# Designing a minibinder for a Maridesulfovibrio response regulator receiver protein

Target, a response regulator receiver protein from Maridesulfovibrio: MATSIRSHIKGKLKGKHILLADDEVLTTAEYENALIEAGCKLTRVKSIEEAYQSINKNKNNIDFIILDLDLHTVPTELKNYILEMGDNCTTNKAQVLGLYLCESKINISYCYYSVVANSYWRNKFEKDVNVYDKFDLAPIDLVEKIYETYVDQDKK

Starting minibinder: MNVDKILDEIEEVMKKDPEKGIKMGRKFIDFLIDEEGYTNEQVKEALRKTKNDSLRVLLAQYLYRR

Backbone model:
């Protein structure tokens, strides 16, 4: 029973490329390990600007994006989204990336995974995006949530 | 003893030596469950009160895989 927890996720994301945008070192190691054990290719970035550049360079090769909300270094190209957020921009600046994906019609699935999940600004552009709290959703469960997205897509 | 006060002390260690703080937190979780009879849910509720976000998540991660 105890050994089956890790076996439940092993290989589930094989063949997928996941972009992980999170600048926290200590808490991220556990879910990086779960993602690697799930068999995905993992690209880790630590800022909004780095995520933006990675998306644009690799948009045909990235299958899923995991975003912390409390990220920094907004690139010039996305500063208009900060203005659009206005007073709703708190510890959730990474939402500029979600707004960018939606308005640019970039067809990459994504979720937010953060200690400040309650800072997520509900807006009219990001419909049906999943927002998870790192305290409430274990790394293994995050892998399961991502897997469910791909099972649905693969059936098309 | 006072669980919240002990967690506060571990948070202070975390500020100077994160690896030591994490180890102390894990040992404290083991003590609460193995010696004091806490359930996982009771430990999780105690952890929810911690002020340090990194420590709170790291100890929750330990609790989930324990």
């Amino acid at each position: 029973m105890a050994t089956s927890i890790r076996s439940h996720i092993k290989g589930k994301l094989k063949g997928k490329h996941i972009l992980l945008a999170d600048d926290e070192v200590l808490t991220t190691a556990e879910y990086e390990n779960a993602l690697i054990e799930a068999g995905c290719k993992l690209t880790r970035v630590k800022s909004i600007e780095e995520a933006y550049q990675s998306i644009n360079k690799n948009k045909n090769n990235i299958d899923f994006i995991i975003l912390d909300l409390d990220l920094h270094t907004v690139p010039t190209e996305l500063k208009n989204y900060i203005l659009e957020m206005g007073d709703n921009c708190t510890t959730n600046k990474a939402q500029v990336l979600g707004l960018y994906l939606c308005e640019s019609k970039i067809n990459i699935s994504y979720c937010y995974y953060s200690v400040v999940a309650n800072s997520y600004w509900r807006n009219k552009f990001e419909k049906d995006v999943n927002v998870y709290d790192k305290f409430d959703l274990a790394p293994i469960d995050l892998v399961e949530k991502i897997y469910e997205t791909y099972v649905d897509q693969d059936k098309k | 003893m006072n669980v919240d006060k002990i967690l506060d002390e571990i948070e202070e260690v975390m500020k100077k030596d994160p690896e030591k703080g994490i180890k102390m937190g894990r040992k404290f979780i083991d003590f609460l469950i193995d010696e004091e009879g806490y359930t996982n849910e009771q430990v999780k509720e105690a952890l929810r009160k911690t002020k340090n976000d990194s420590l709170r998540v790291l100890l929750a991660q330990y609790l989930y895989r324990r």

All structures and binding effects described here are computed predictions, and none is a laboratory result.

## Binder helices 3 and 4

Q: What do V57H and R65Q do to the starting design, our first template?

A: They are predicted to impair binding greatly. Binder V57 rests against target T27 and K134, while binder R65 forms a salt bridge with target E30. The mutant cannot be placed reliably, so its contacts are unknown. A larger, polar histidine may fit poorly in valine's place.

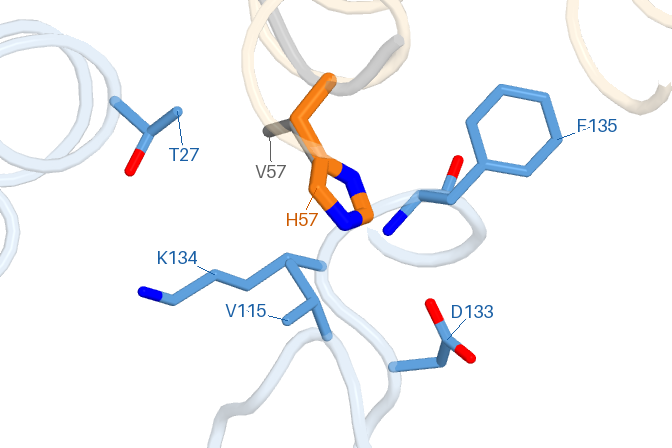
V57H (old side chain gray, new orange), overlaid on the template's pose beside target T27, K134 and F135 (blue). These views use one predicted model apiece and draw its polar contacts as dashes; only those that persist from model to model count as bonds in the text.

Q: How does the mutant with K44I and S54Y fare?

A: It is expected to be a weaker binder, and its pose is uncertain. In the template, K44 lies against target F135 and pairs with D136, and S54 hydrogen-bonds to target E24. Isoleucine cannot form a salt bridge, and tyrosine needs much more room than serine. Either could be responsible.

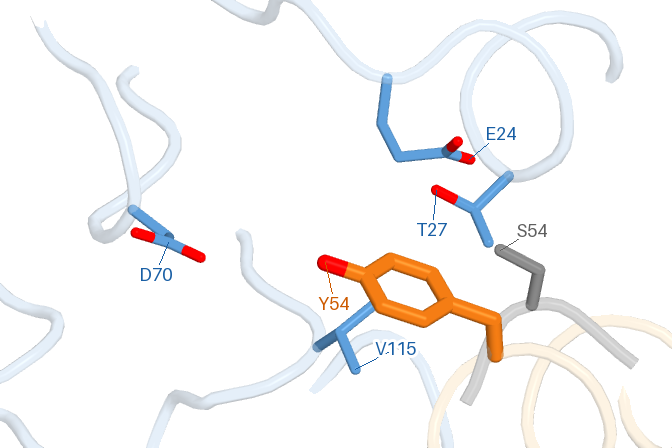
S54Y with target E24, T27, D70 and V115.

Q: What follows from L47N with V57G?

A: A much weaker binder is expected, with no dependable pose. Binder L47 normally touches target F135, and V57 covers target T27 and K134. Both mutations remove nonpolar surface, and glycine may also loosen helix 4.

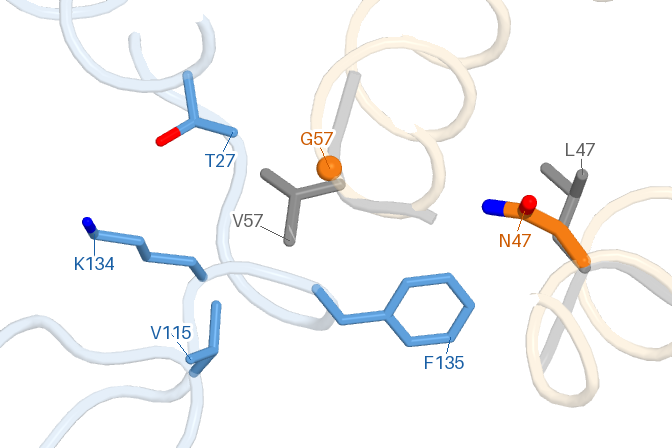
V57G and L47N overlaid on the template's pose, with target T27, V115, K134 and F135.

Q: What about R56F and R65S?

A: This pair is predicted to impair binding severely. Binder R56 lies against target F135, and R65 pairs with target E30. Serine cannot keep that salt bridge, and a rigid phenylalanine may not follow the path of a flexible arginine. Without a trustworthy pose, the cause stays open.

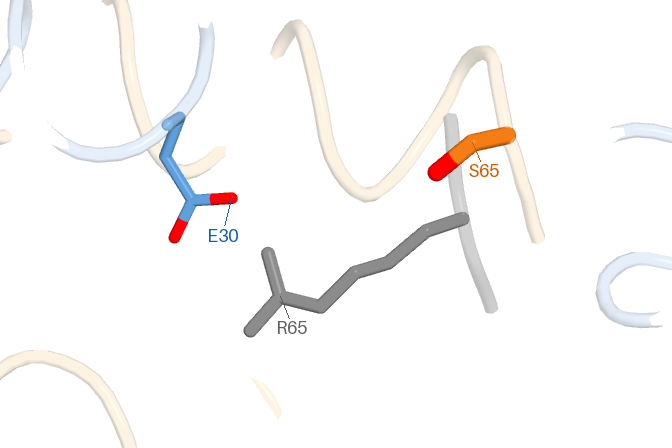
R65S with target E30.

## Contacts with target V115, L26 and E30

Q: What happens with D53G and L58V?

A: Predicted binding is essentially unchanged. Glycine gives up most of the contact that D53 makes with target V115. V58 still reaches target L26 and T27, and binder V57 now also touches target F135. A smaller nonpolar side chain seems adequate at 58.

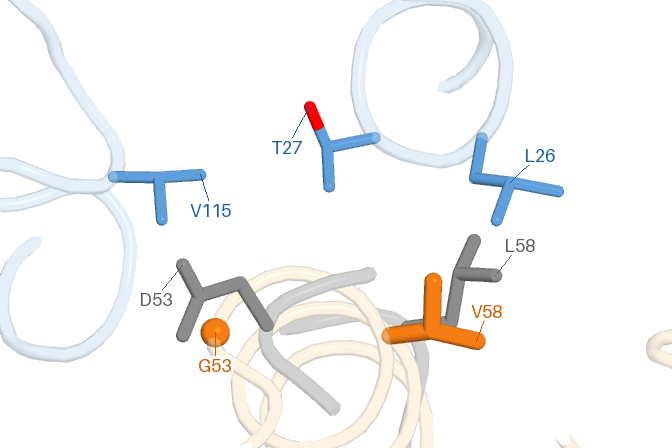
L58V and D53G with target L26, T27 and V115.

Q: And with D53A and R65K?

A: The mutant is expected to bind about as well as the template. Alanine keeps the contact with target V115, suggesting that position 53 needs no charge. Lysine, positive like arginine, preserves the salt bridge to target E30 and also rests against it.

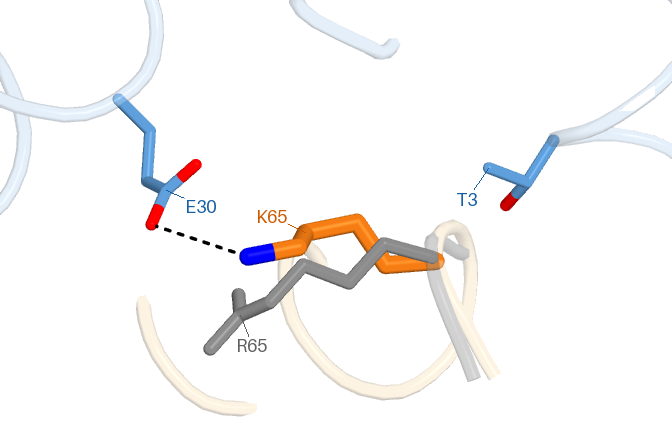
R65K with target T3 and E30.

## Target F135 and the binder's periphery

Q: What is the effect of R48E and R56A?

A: They are predicted to impair binding sharply. Both template arginines lie against target F135, and the mutant has no reliable pose. Alanine probably leaves part of that ring uncovered, while glutamate may be repelled by neighboring target D136.

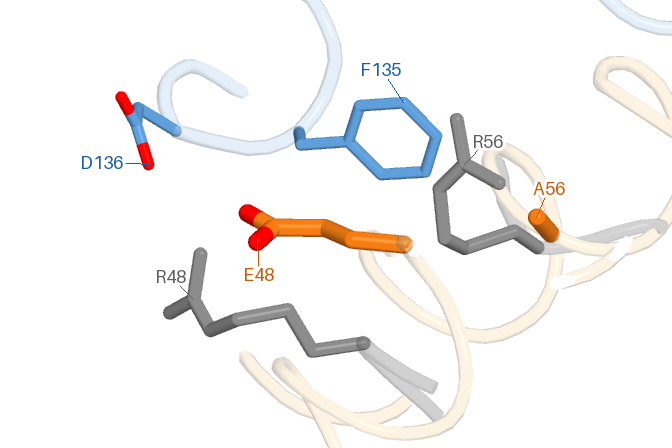
R48E and R56A with target F135 and D136.

Q: How do K27E and R66K compare with the template?

A: Together they are predicted to improve binding, and this mutant becomes the template. Neither binder position, 27 in helix 2 or 66 at the chain's end, touches the target consistently before or after. The contacts do not explain the gain.

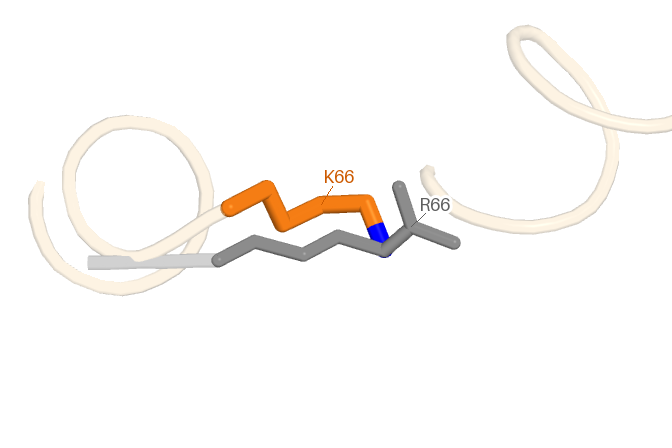
R66K, with no target residue close enough to show.

## The surface from target T27 to P139

Q: What comes of V43A and Q61W?

A: The mutant is expected to be a much stronger binder and takes over as the template, retaining K27E and R66K. Binder Q61 touches target E30 and hydrogen-bonds to the backbone of T27. W61 instead spreads across target T27, E30, Y31, Y113, K134, A138 and P139, and hydrogen-bonds to the K134 backbone.

Nearby, binder K44 gains a hydrogen bond to the target F135 backbone, and binder Y64 trades its bond to that backbone for one to D141. Binder S54 reaches target L26, while R48 loses a salt bridge with target D136.

Position 43 has no lasting target contact either way. Tryptophan's broad ring and hydrogen-bond donor are therefore the likelier explanation, although Q61W is not tested alone.

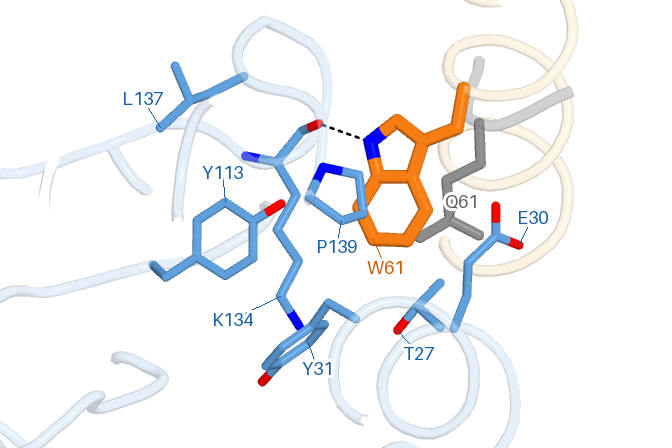
Q61W with target T27, E30, Y31, Y113, K134 and P139.

Q: Where do K44W and L47S lead?

A: A far weaker binder is expected, and no pose is convincing. Template K44 touches target F135, bonds to its backbone and pairs with D136. Tryptophan lacks the charge for that pairing, and serine offers little of the nonpolar surface that L47 presents to F135.

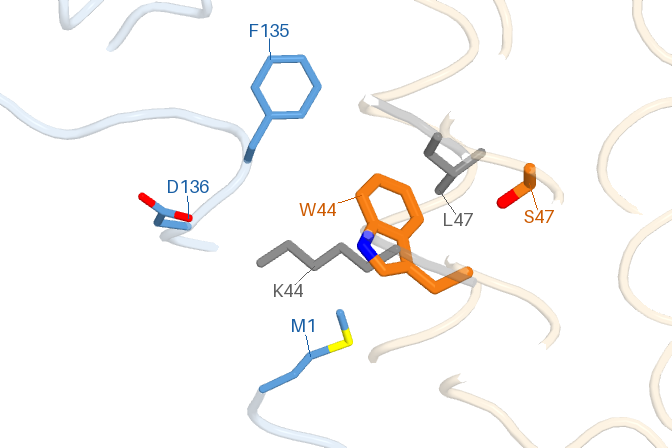
K44W and L47S with target M1, F135 and D136.

Q: How does the template respond to D53N and V57Y?

A: The mutations are predicted to impair binding greatly. N53 still touches target V115. Y57 keeps valine's contacts with target T27 and K134, reaches V115 and hydrogen-bonds to T27. However, binder K44 loses its bond to the target F135 backbone, and S54 leaves target L26. The bulky ring may shift the binder at a cost that outweighs its new contacts.

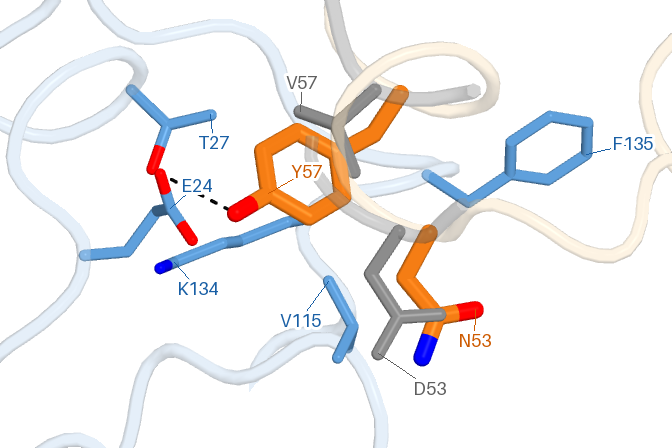
V57Y and D53N with target E24, T27, V115, K134 and F135.

Q: What do R48K and D53E change?

A: The result is expected to be a weaker binder. Both mutations preserve charge, K48 still meets target F135, and E53 still meets target V115. The contacts offer no explanation.

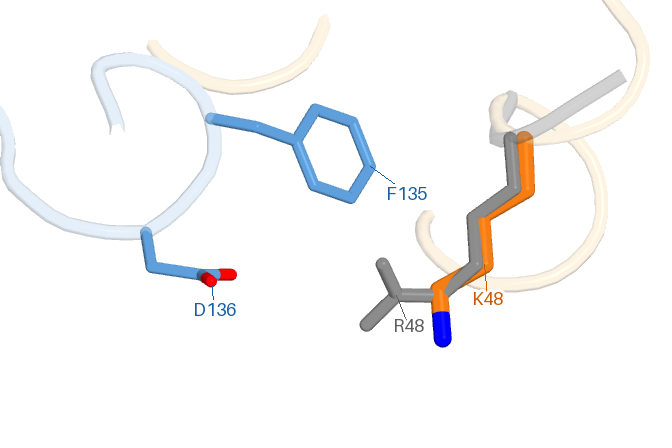
R48K with target F135 and D136.

## Binder helices 2 and 4

Q: What happens with I22P and W61F?

A: They are predicted to impair binding heavily. Binder I22 only grazes target L26, and P22 makes no consistent contact. F61 retains target T27, E30, K134 and P139 but loses Y31, Y113, A138 and tryptophan's hydrogen bond. Binder Y64 switches from target D141 back to the F135 backbone, and S54 leaves target L26. The smaller ring probably fills the site less well, though proline may also distort helix 2.

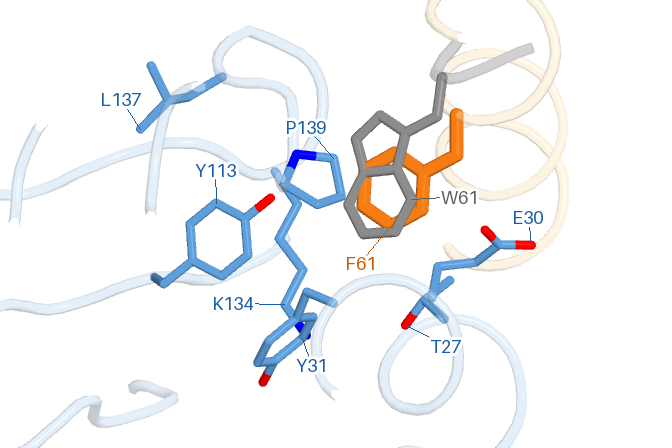
W61F with target T27, E30, Y31, Y113, K134 and P139.

Q: What about D53S and S54L?

A: This mutant is expected to be a weaker binder. S53 keeps the contact with target V115, and binder V57 gains one with F135. L54 lies against target E24 and L26 but cannot form serine's hydrogen bond to E24, a plausible reason for the decline.

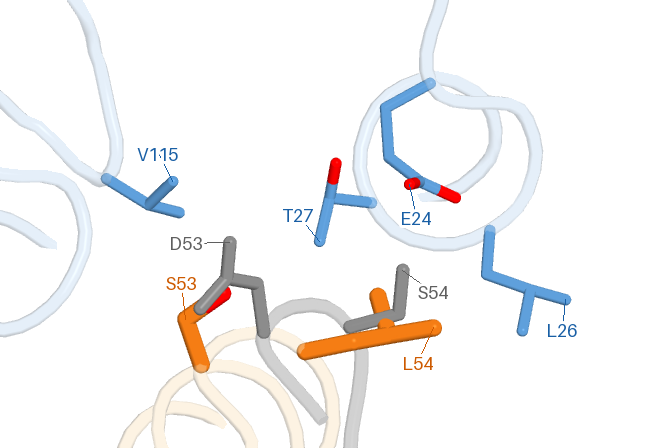
S54L and D53S with target E24, L26, T27 and V115.

Q: How do L58M and R65M fare?

A: Predicted binding stays about level. M58 keeps leucine's contacts with target T27 and E30 but drops L26. M65 exchanges the salt bridge to target E30 for contacts with A2 and I140. That salt bridge thus appears replaceable, at least in this template.

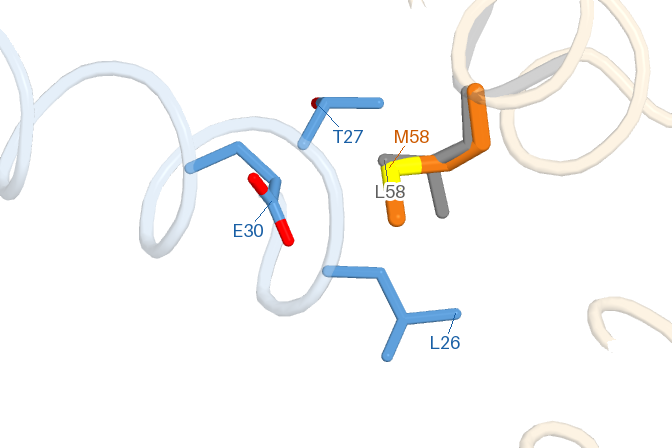
L58M with target L26, T27 and E30.

Q: What results from P18L and W61I?

A: A much weaker binder is expected, and it cannot be positioned with confidence. Template P18 touches target L26, while W61 spans the surface from target T27 to P139. Isoleucine has neither tryptophan's reach nor its hydrogen-bond donor, though the loss of proline may contribute too.

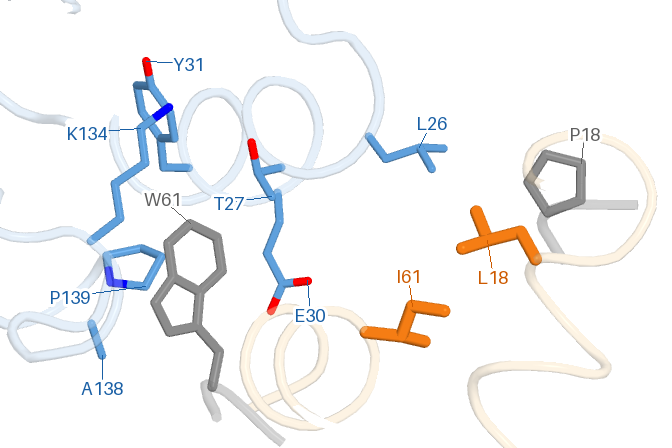
W61I and P18L overlaid on the template's pose, with target L26, T27, E30, Y31, K134 and P139.

## The whole interface

The best design carries K27E, V43A, Q61W and R66K. It is expected to be a far stronger binder than the start, and its interface is modelled with confidence.

Final minibinder: MNVDKILDEIEEVMKKDPEKGIKMGREFIDFLIDEEGYTNEQAKEALRKTKNDSLRVLLAWYLYRK

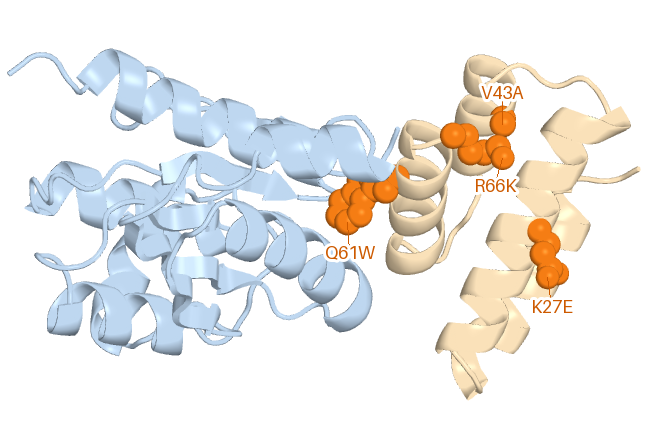
The final complex, with the target pale blue, the binder pale orange and side chains that differ from the start as orange spheres.

Because the mutations come in pairs, preferences at single positions are inferences. The predictions favor tryptophan at binder position 61, reaching target Y31 and Y113 and bonding to the K134 backbone. They also favor surrounding target F135 with binder K44, L47, R48, R56 and A60, with the positive K44 paired to target D136. Compact valine suits binder position 57 against target T27 and K134, and a small hydrogen-bonding serine suits 54 beside target E24. Binder Y64 adds a hydrogen bond to target D141.

There is more freedom at binder 58 (leucine, valine or methionine), 65 (arginine, lysine or methionine) and 53 (aspartate, alanine or glycine). The predictions argue against shrinking W61, putting a ring or glycine at 57, enlarging S54, or replacing the long side chains around target F135.